Designing a nanobody against the PrcB C-terminal domain

This site on the PrcB C-terminal domain from Marininema mixes acidic, basic and hydrophobic side chains across strands and loops. A binder must cover the greasy parts while finding partners for the polar groups it takes out of water. All structures and binding changes here are computed, not measured.

The target: MVSGSDRPSYRLISRGGEKQFHTSILEWVSSAKKERGVHVKEYEGFHYLLIAAGMKPNPGYRLVIEQVREDTVYIRELPPSEGMMTPQVVTYPYLLLRGKGSPPEVLDSITGKQITPSGPDP

The starting nanobody: QVQLQESGGGLVQAGGSLRLSCKASGIIVSSFDTTWYRQAPGKERELVALIMRSGLTITVDSVKGRFTISRDNVQNTVYLEMNNLKPEDTAVYYCNAIKNSGTRKYWGQGTQVTVSS

Folding the sequences together gives this model.
């Protein structure tokens, strides 16, 4: 149902910023980020969209919004910078969007397709 | 000839307000997905807010409640309204418009925003 001029509005939550929300959201993020893909949860009238890279071998990996076009968010996974020294600690990089209204479509910027479990082939 | 012209930057004290404009010519801005980025000295360019051609907006957490992106189709302009400005908002702000799977993308020249404490 569409109400006049209402438009979807989302906020890109800072890394770790899910702590500002209800505990059920924090627990969901902690669990869902371990599985590569796009995860959706609704809570108290908000849509939460978690874009997860899955397991990575060190904290040098990150996800970014590379660009937006054709009403779609394109996500890029960035590896550690060349020469970066990182601890060998498993991490689960993610982006979190929170808002109201139908969420945007999310695609992998390299493949142009949905982000799938097990990641894209090299 | 297509141009995006940013304006509205300047020097302002912390807590102040500015409205940035991204006025388009040679395109219909409502047909494009438009993004405001910013880049502070020594830092990478970062996304601040975007408005899709459908009207969907995304704003980053660091500016929540302070910045609002909007579009005026009559003036062919996308705005970034900035309130309660902080020194960490100091940067050059750029608008970017993209259409047709990214084959049509345009950048503005940038407008400086300086927030003094």
């Amino acid at each position: 149902m569409v109400s006049g001029s209402d438009r979807p509005s989302y906020r890109l939550i800072s890394r770790g910023g899910e702590k500002q929300f209800h505990t059920s959201i924090l627990e969901w993020v902690s669990s869902a980020k371990k599985e590569r893909g796009v995860h959706v949860k609704e809570y108290e009238g908000f849509h939460y969209l978690l874009i997860a890279a899955g397991m990575k071998p060190n904290p040098g990996y990150r996800l970014v919004i590379e660009q937006v076009r054709e009403d779609t968010v394109y996500i890029r996974e960035l590896p550690p910078s060349e020469g970066m020294m990182t601890p060998q600690v498993v991490t689960y990089p993610y982006l979190l969007l929170r808002g109201k209204g139908s969420p945007p479509e999310v695609l992998d910027s390299i493949t142009g397709k949905q982000i799938t479990p097990s990641g894209p082939d090299p | 000839q297509v141009q995006l012209q940013e304006s509205g930057g300047g020097l302002v004290q912390a807590g102040g307000s500015l409205r940035l404009s991204c006025k388009a010519s040679g395109i219909i801005v409502s047909s494009f997905d438009t993004t405001w980025y910013r880049q502070a000295p020594g830092k990478e360019r970062e996304l601040v807010a975007l408005i899709m051609r459908s009207g969907l907006t995304i704003t980053v957490d660091s500016v929540k409640g302070r910045f609002t992106i909007s579009r005026d189709n009559v003036q062919n302009t996308v705005y970034l309204e900035m309130n309660n400005l902080k020194p960490e908002d100091t940067a050059v702000y750029y608008c970017n418009a993209i259409k047709n799977s990214g084959t049509r993308k345009y950048w503005g020249q940038g407008t400086q925003v300086t927030v003094s404490s």

Numbering is sequential along each chain, without an antibody scheme. Every edit is to the binder, and each variant is built from and compared with the best design so far.

Problem: Do T57S and I98Y leave affinity intact?

Solution: No, predicted affinity drops. In the binder's CDR2, Ser57 keeps the backbone hydrogen bonds to target Pro8 and Tyr10 but loses threonine's bond to Ser9. In CDR3, Tyr98 adds target Gln67 to its Arg69 contact, apparently without compensating.

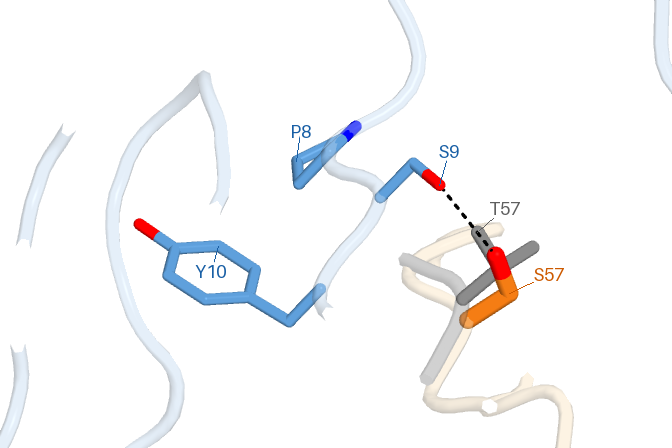
T57S beside target Pro8, Ser9 and Tyr10, with the old side chain gray, the new orange and the target blue. The close-ups each come from a single predicted structure, whose polar contacts are dashed; a bond that most other predictions lack is treated as absent in the text.

Problem: What is the expected effect of S54R and L56F?

Solution: They are expected to diminish binding greatly. The binder's Arg54 trades a hydrogen bond for a salt bridge with target Asp71. Phe56 adds target Tyr10 and Pro103 to leucine's Pro8 and Pro104. Yet binder Leu47 loses target Ile65, so the added bulk may shift the fit.

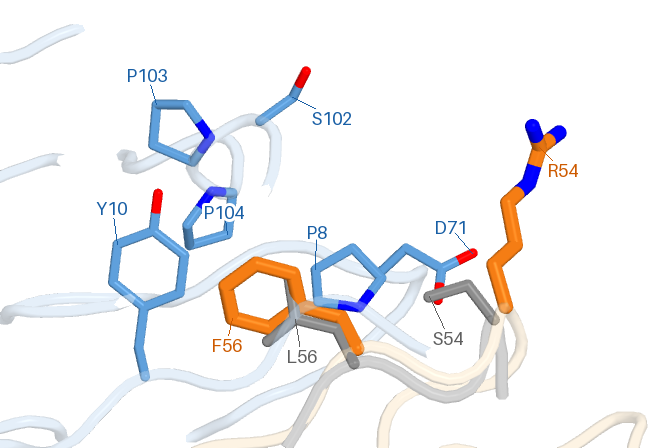
S54R and L56F near target Pro8, Tyr10, Asp71, Pro103 and Pro104.

Problem: Does the G55T, T57D variant bind more tightly?

Solution: No, predicted binding is far weaker, with no reliable placement. Binder Gly55 originally grazes target Arg7 and Pro8, while Thr57 pairs with the target backbone. Branching or charge may disturb this stretch.

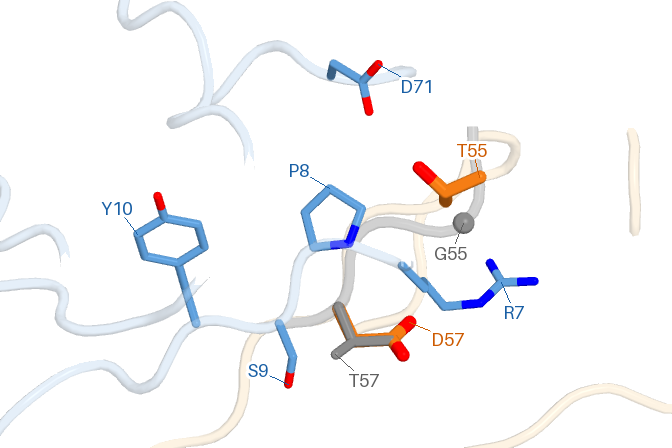
G55T and T57D near target Arg7, Pro8, Ser9 and Tyr10.

Problem: Assess whether D33Q and I51E damage binding.

Solution: They do; modelled binding suffers badly and the pose is uncertain. Asp33, in the binder's CDR1, lies against target Val68 and Arg69 and hydrogen-bonds to the backbone of Glu70 and Asp71. Binder Ile51 has no consistent target contact, so a charge there might disturb the nanobody itself.

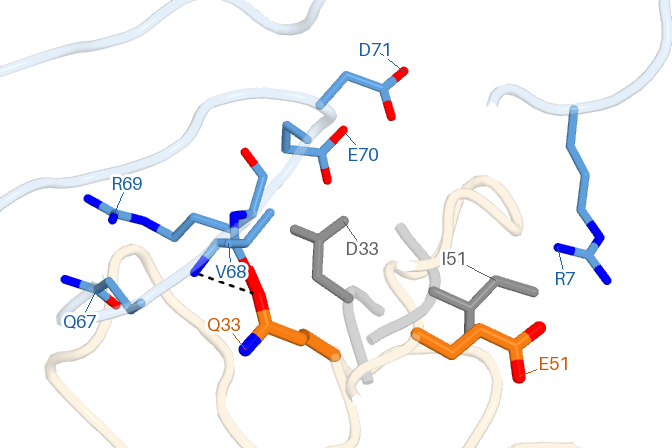
D33Q and I51E with target Val68, Arg69, Glu70 and Asp71.

Problem: Do T57S and I98N reduce affinity?

Solution: No, predicted affinity stays about level, and neither edit is kept. Binder Ser57 now retains the bond to target Ser9, and Asn98 still meets target Arg69, though binder Val60 loses target Leu12. Only position 98 differs from the first variant, suggesting that tyrosine caused that drop.

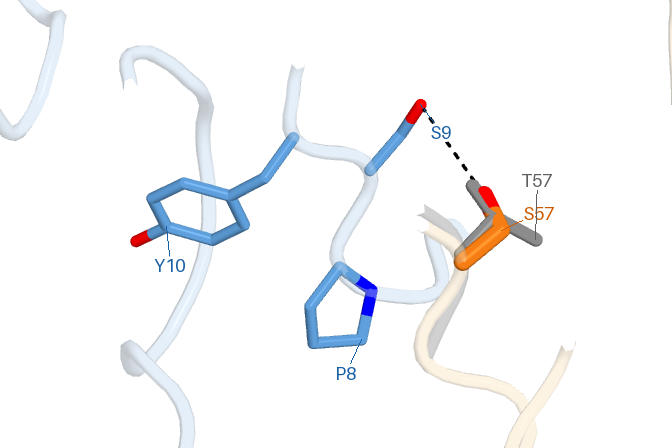
T57S beside target Pro8, Ser9 and Tyr10.

Problem: Would S54T and G55S make binding worse or better?

Solution: Better, by prediction, and both are carried forward. Binder Thr54 keeps its backbone bond to target Asp71, exchanging the other hydrogen bond for packing, and Arg53 also settles against Asp71. Binder Ser55 rests on target Arg7, plausibly filling space that glycine leaves empty.

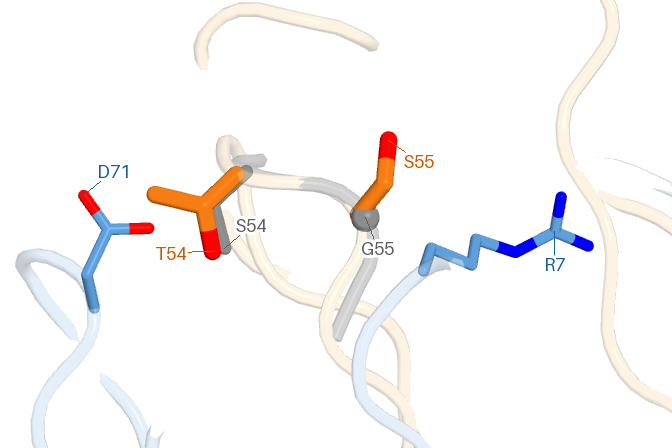
S54T and G55S with target Arg7 and Asp71.

Problem: Do D33Q and L56I preserve affinity?

Solution: No, computed affinity falls sharply, leaving no dependable pose. Glutamine may be too long for binder Asp33's backbone bonds, while isoleucine reshapes binder Leu56's contact with target Pro8 and Pro104.

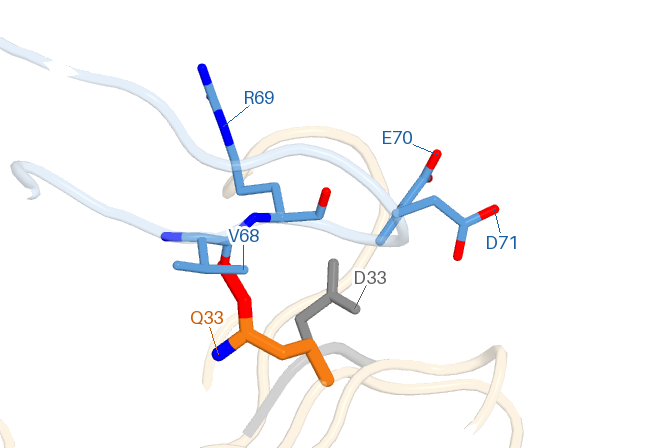
D33Q beside target Val68, Arg69, Glu70 and Asp71.

Problem: What should we expect from R53P and T54R?

Solution: Much weaker predicted binding, with no settled arrangement. Both original binder residues hold target Asp71, Arg53 through a salt bridge and a backbone bond. Proline lacks both the charge and the backbone NH, and arginine may crowd position 54.

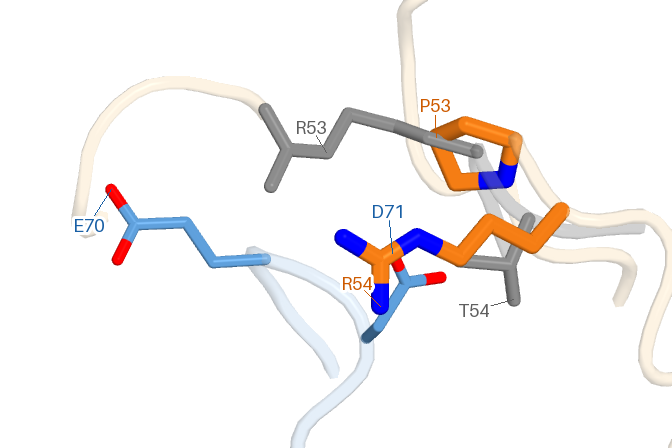
R53P and T54R beside target Glu70 and Asp71.

Problem: Does the M52L, T54S variant bind more tightly?

Solution: Yes, it is predicted to, and it becomes the best design so far. Binder Leu52 keeps methionine's contacts with target Val68 and Asp71 but loses Thr72. Ser54 regains its second hydrogen bond to Asp71, while binder Arg53 loses its salt bridge and backbone bond there. Compact leucine may fit more neatly, although the contacts alone do not explain the gain.

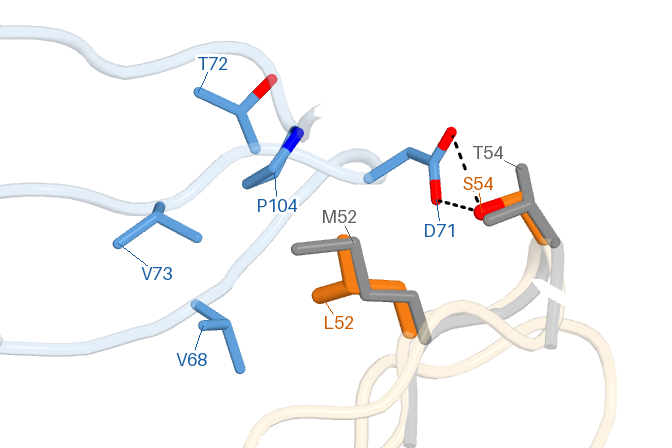
M52L and T54S near target Val68, Asp71 and Thr72.

Problem: Assess whether N100S and S101A harm binding.

Solution: They don't; modelled binding improves, and both stay. In the binder's CDR3, Ser100 lies against target Glu70, which asparagine only brushes. Ala101 keeps the backbone bond to Glu70, and Lys99 gains one. Smaller side chains probably let the loop approach more closely.

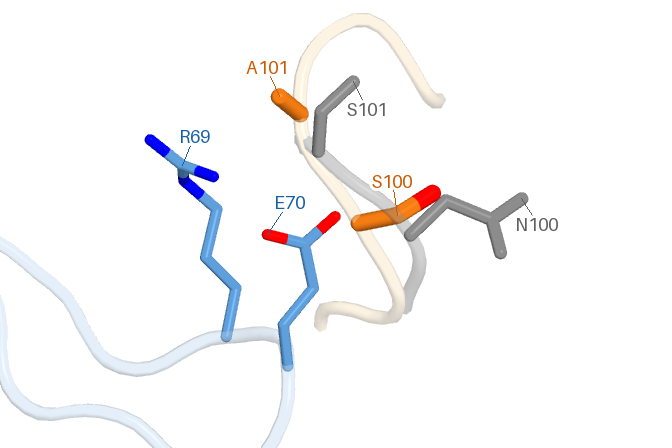
N100S and S101A beside target Arg69 and Glu70.

Problem: Do L50M and I58Y lower affinity?

Solution: Yes, predicted affinity plunges and the complex cannot be placed reliably. Binder Leu50 covers target Val68, and Ile58 covers target Leu97. These hydrophobic contacts may lack room for a longer chain or a ring.

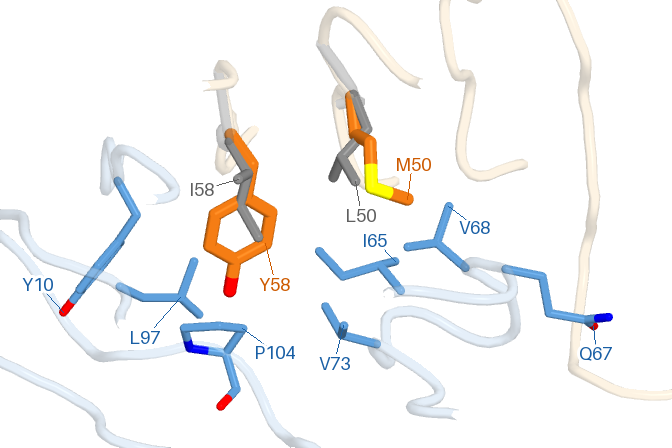
L50M and I58Y overlaid on the earlier pose, near target Val68 and Leu97.

Problem: Would D33R and K99R help or hurt?

Solution: They are predicted to hurt severely, and the pose is unresolved. Binder Asp33 sits near target Asp71, so reversing its charge looks attractive. But arginine cannot mimic a short carboxylate accepting backbone hydrogen bonds, and target Arg69 is nearby. Binder Lys99 bonds to target Glu70 through its backbone, so lengthening it offers no obvious benefit.

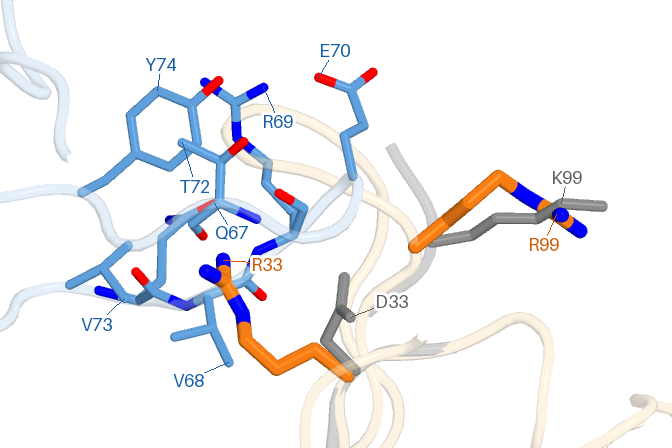
D33R and K99R overlaid on the earlier pose, near target Val68, Arg69 and Glu70.

Problem: Is affinity intact after D33Q and K105N?

Solution: No, computed affinity drops steeply, without a trustworthy pose. Binder Lys105 only skims target Gln67, so losing Asp33's bonds is the likelier cause.

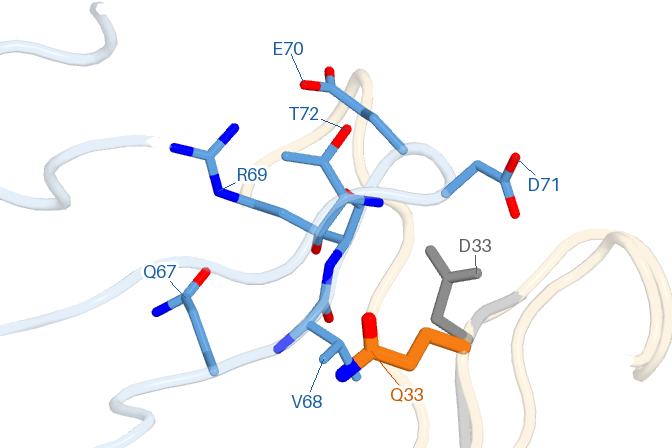
D33Q overlaid on the earlier pose, near target Val68, Arg69, Glu70 and Asp71.

Problem: What effect should S55G and K105R have?

Solution: They are expected to diminish binding. Binder Arg105 gains hydrogen bonds to target Gln67 and the Val68 backbone, but Gly55 gives up serine's close contact with target Arg7. Binder Ile98 also loses Gln67, and Lys64 loses target Arg11. The result is consistent with serine helping at 55.

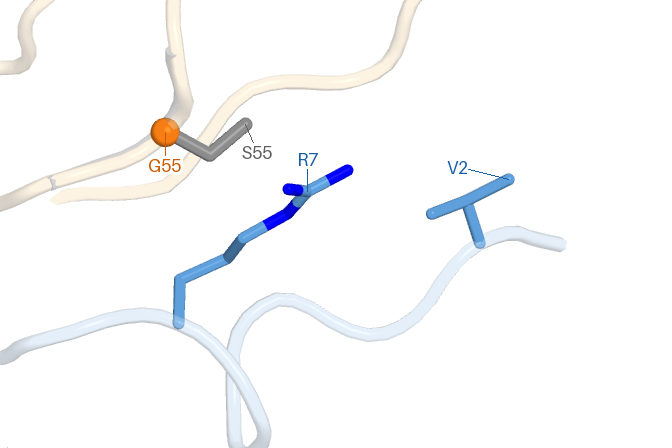
S55G with target Val2 and Arg7.

Problem: Does the D33T, T57D variant hold the target more tightly?

Solution: No, predicted binding is far weaker. Binder Asp57 keeps threonine's hydrogen bonds, but Thr33 loses aspartate's and merely grazes target Arg69. Binder Lys99's bond to target Glu70 also disappears, although Arg53 gains a salt bridge there. The lost contacts point toward position 33.

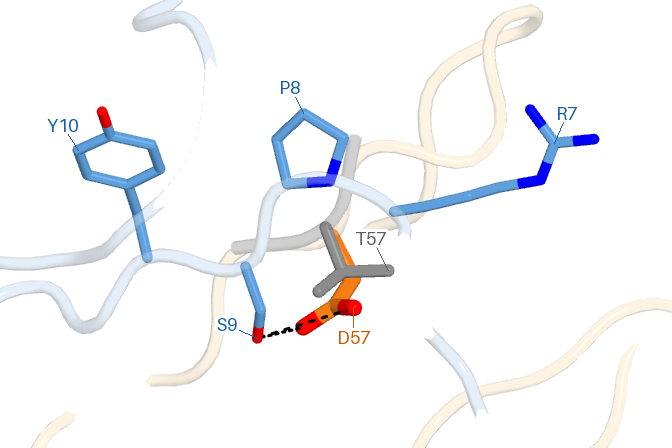
T57D beside target Arg7, Pro8, Ser9 and Tyr10.

Problem: Assess whether D33R and T59S impair binding.

Solution: They do, heavily, in the model, which finds no convincing placement. Binder Thr59 pairs with target Tyr10 and Leu12 through backbone atoms that serine also has, so suspicion again falls on replacing Asp33.

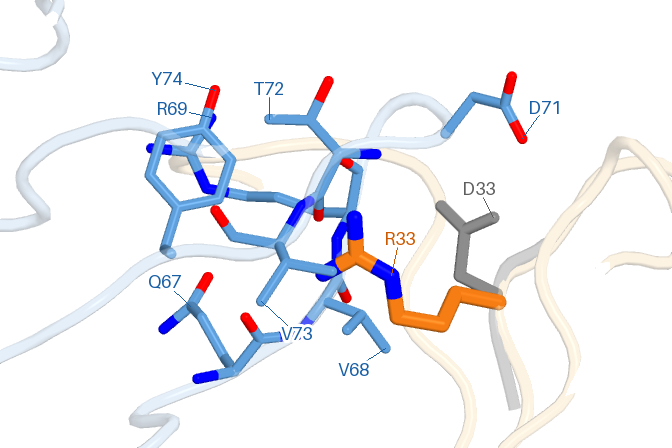
D33R overlaid on the earlier pose, near target Val68, Arg69 and Asp71.

Problem: Do T35K and S54N reduce affinity?

Solution: Yes, predicted affinity falls greatly and the pose is in doubt. Binder Thr35 lies at the edge of target Val68, an unpromising place for a long, charged lysine. Asparagine may also spoil binder Ser54's bonds to target Asp71.

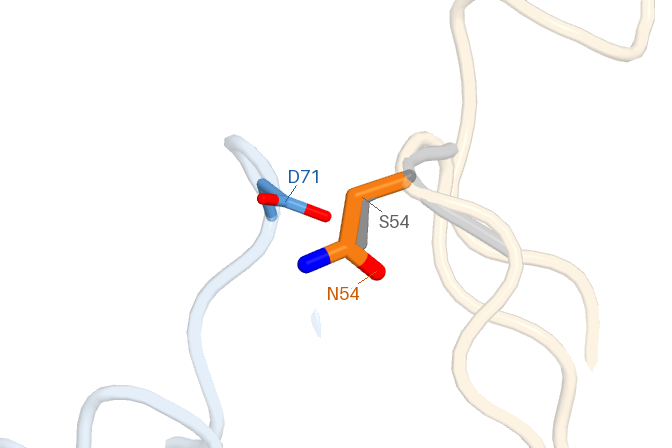
S54N overlaid on the earlier pose, beside target Asp71.

The best design overall carries M52L, G55S, N100S and S101A. Its predicted binding is far better than the starting design's, and its interface is modelled with confidence.

Its sequence: QVQLQESGGGLVQAGGSLRLSCKASGIIVSSFDTTWYRQAPGKERELVALILRSSLTITVDSVKGRFTISRDNVQNTVYLEMNNLKPEDTAVYYCNAIKSAGTRKYWGQGTQVTVSS

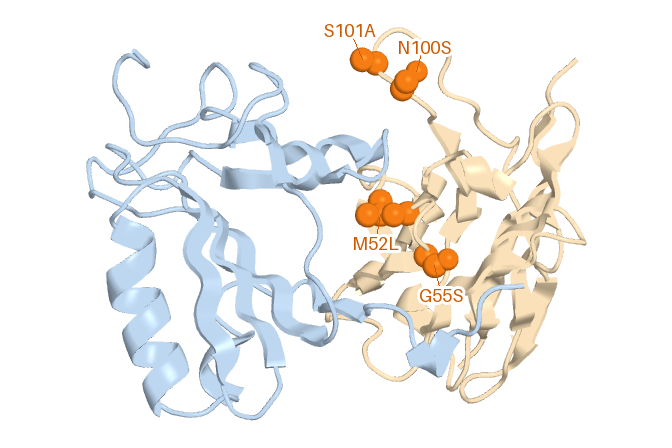
The final complex, with the target pale blue, the binder pale orange and the changed side chains as orange spheres.

What does this target want? The predictions favor backbone pairing from binder Thr57, Thr59 and Asp61 to target Pro8, Tyr10 and Leu12, with Asp61 also forming a salt bridge to Arg11. They favor aliphatic binder side chains over the hydrophobic surface: Leu50 and Leu52 on target Val68, Leu47 on Ile65, Ile58 on Leu97, and Leu56 against Pro8 and Pro104.

Around target Glu70 and Asp71, they favor short binder side chains: aspartate at 33, serine or threonine at 54, and serine and alanine at 100 and 101. Serine at 55 adds contact with target Arg7.

The predictions argue against replacing binder Asp33, enlarging position 54 beyond threonine, or introducing aromatic rings at 56, 58 or 98. Because the edits come in pairs, most of these individual preferences remain inferences.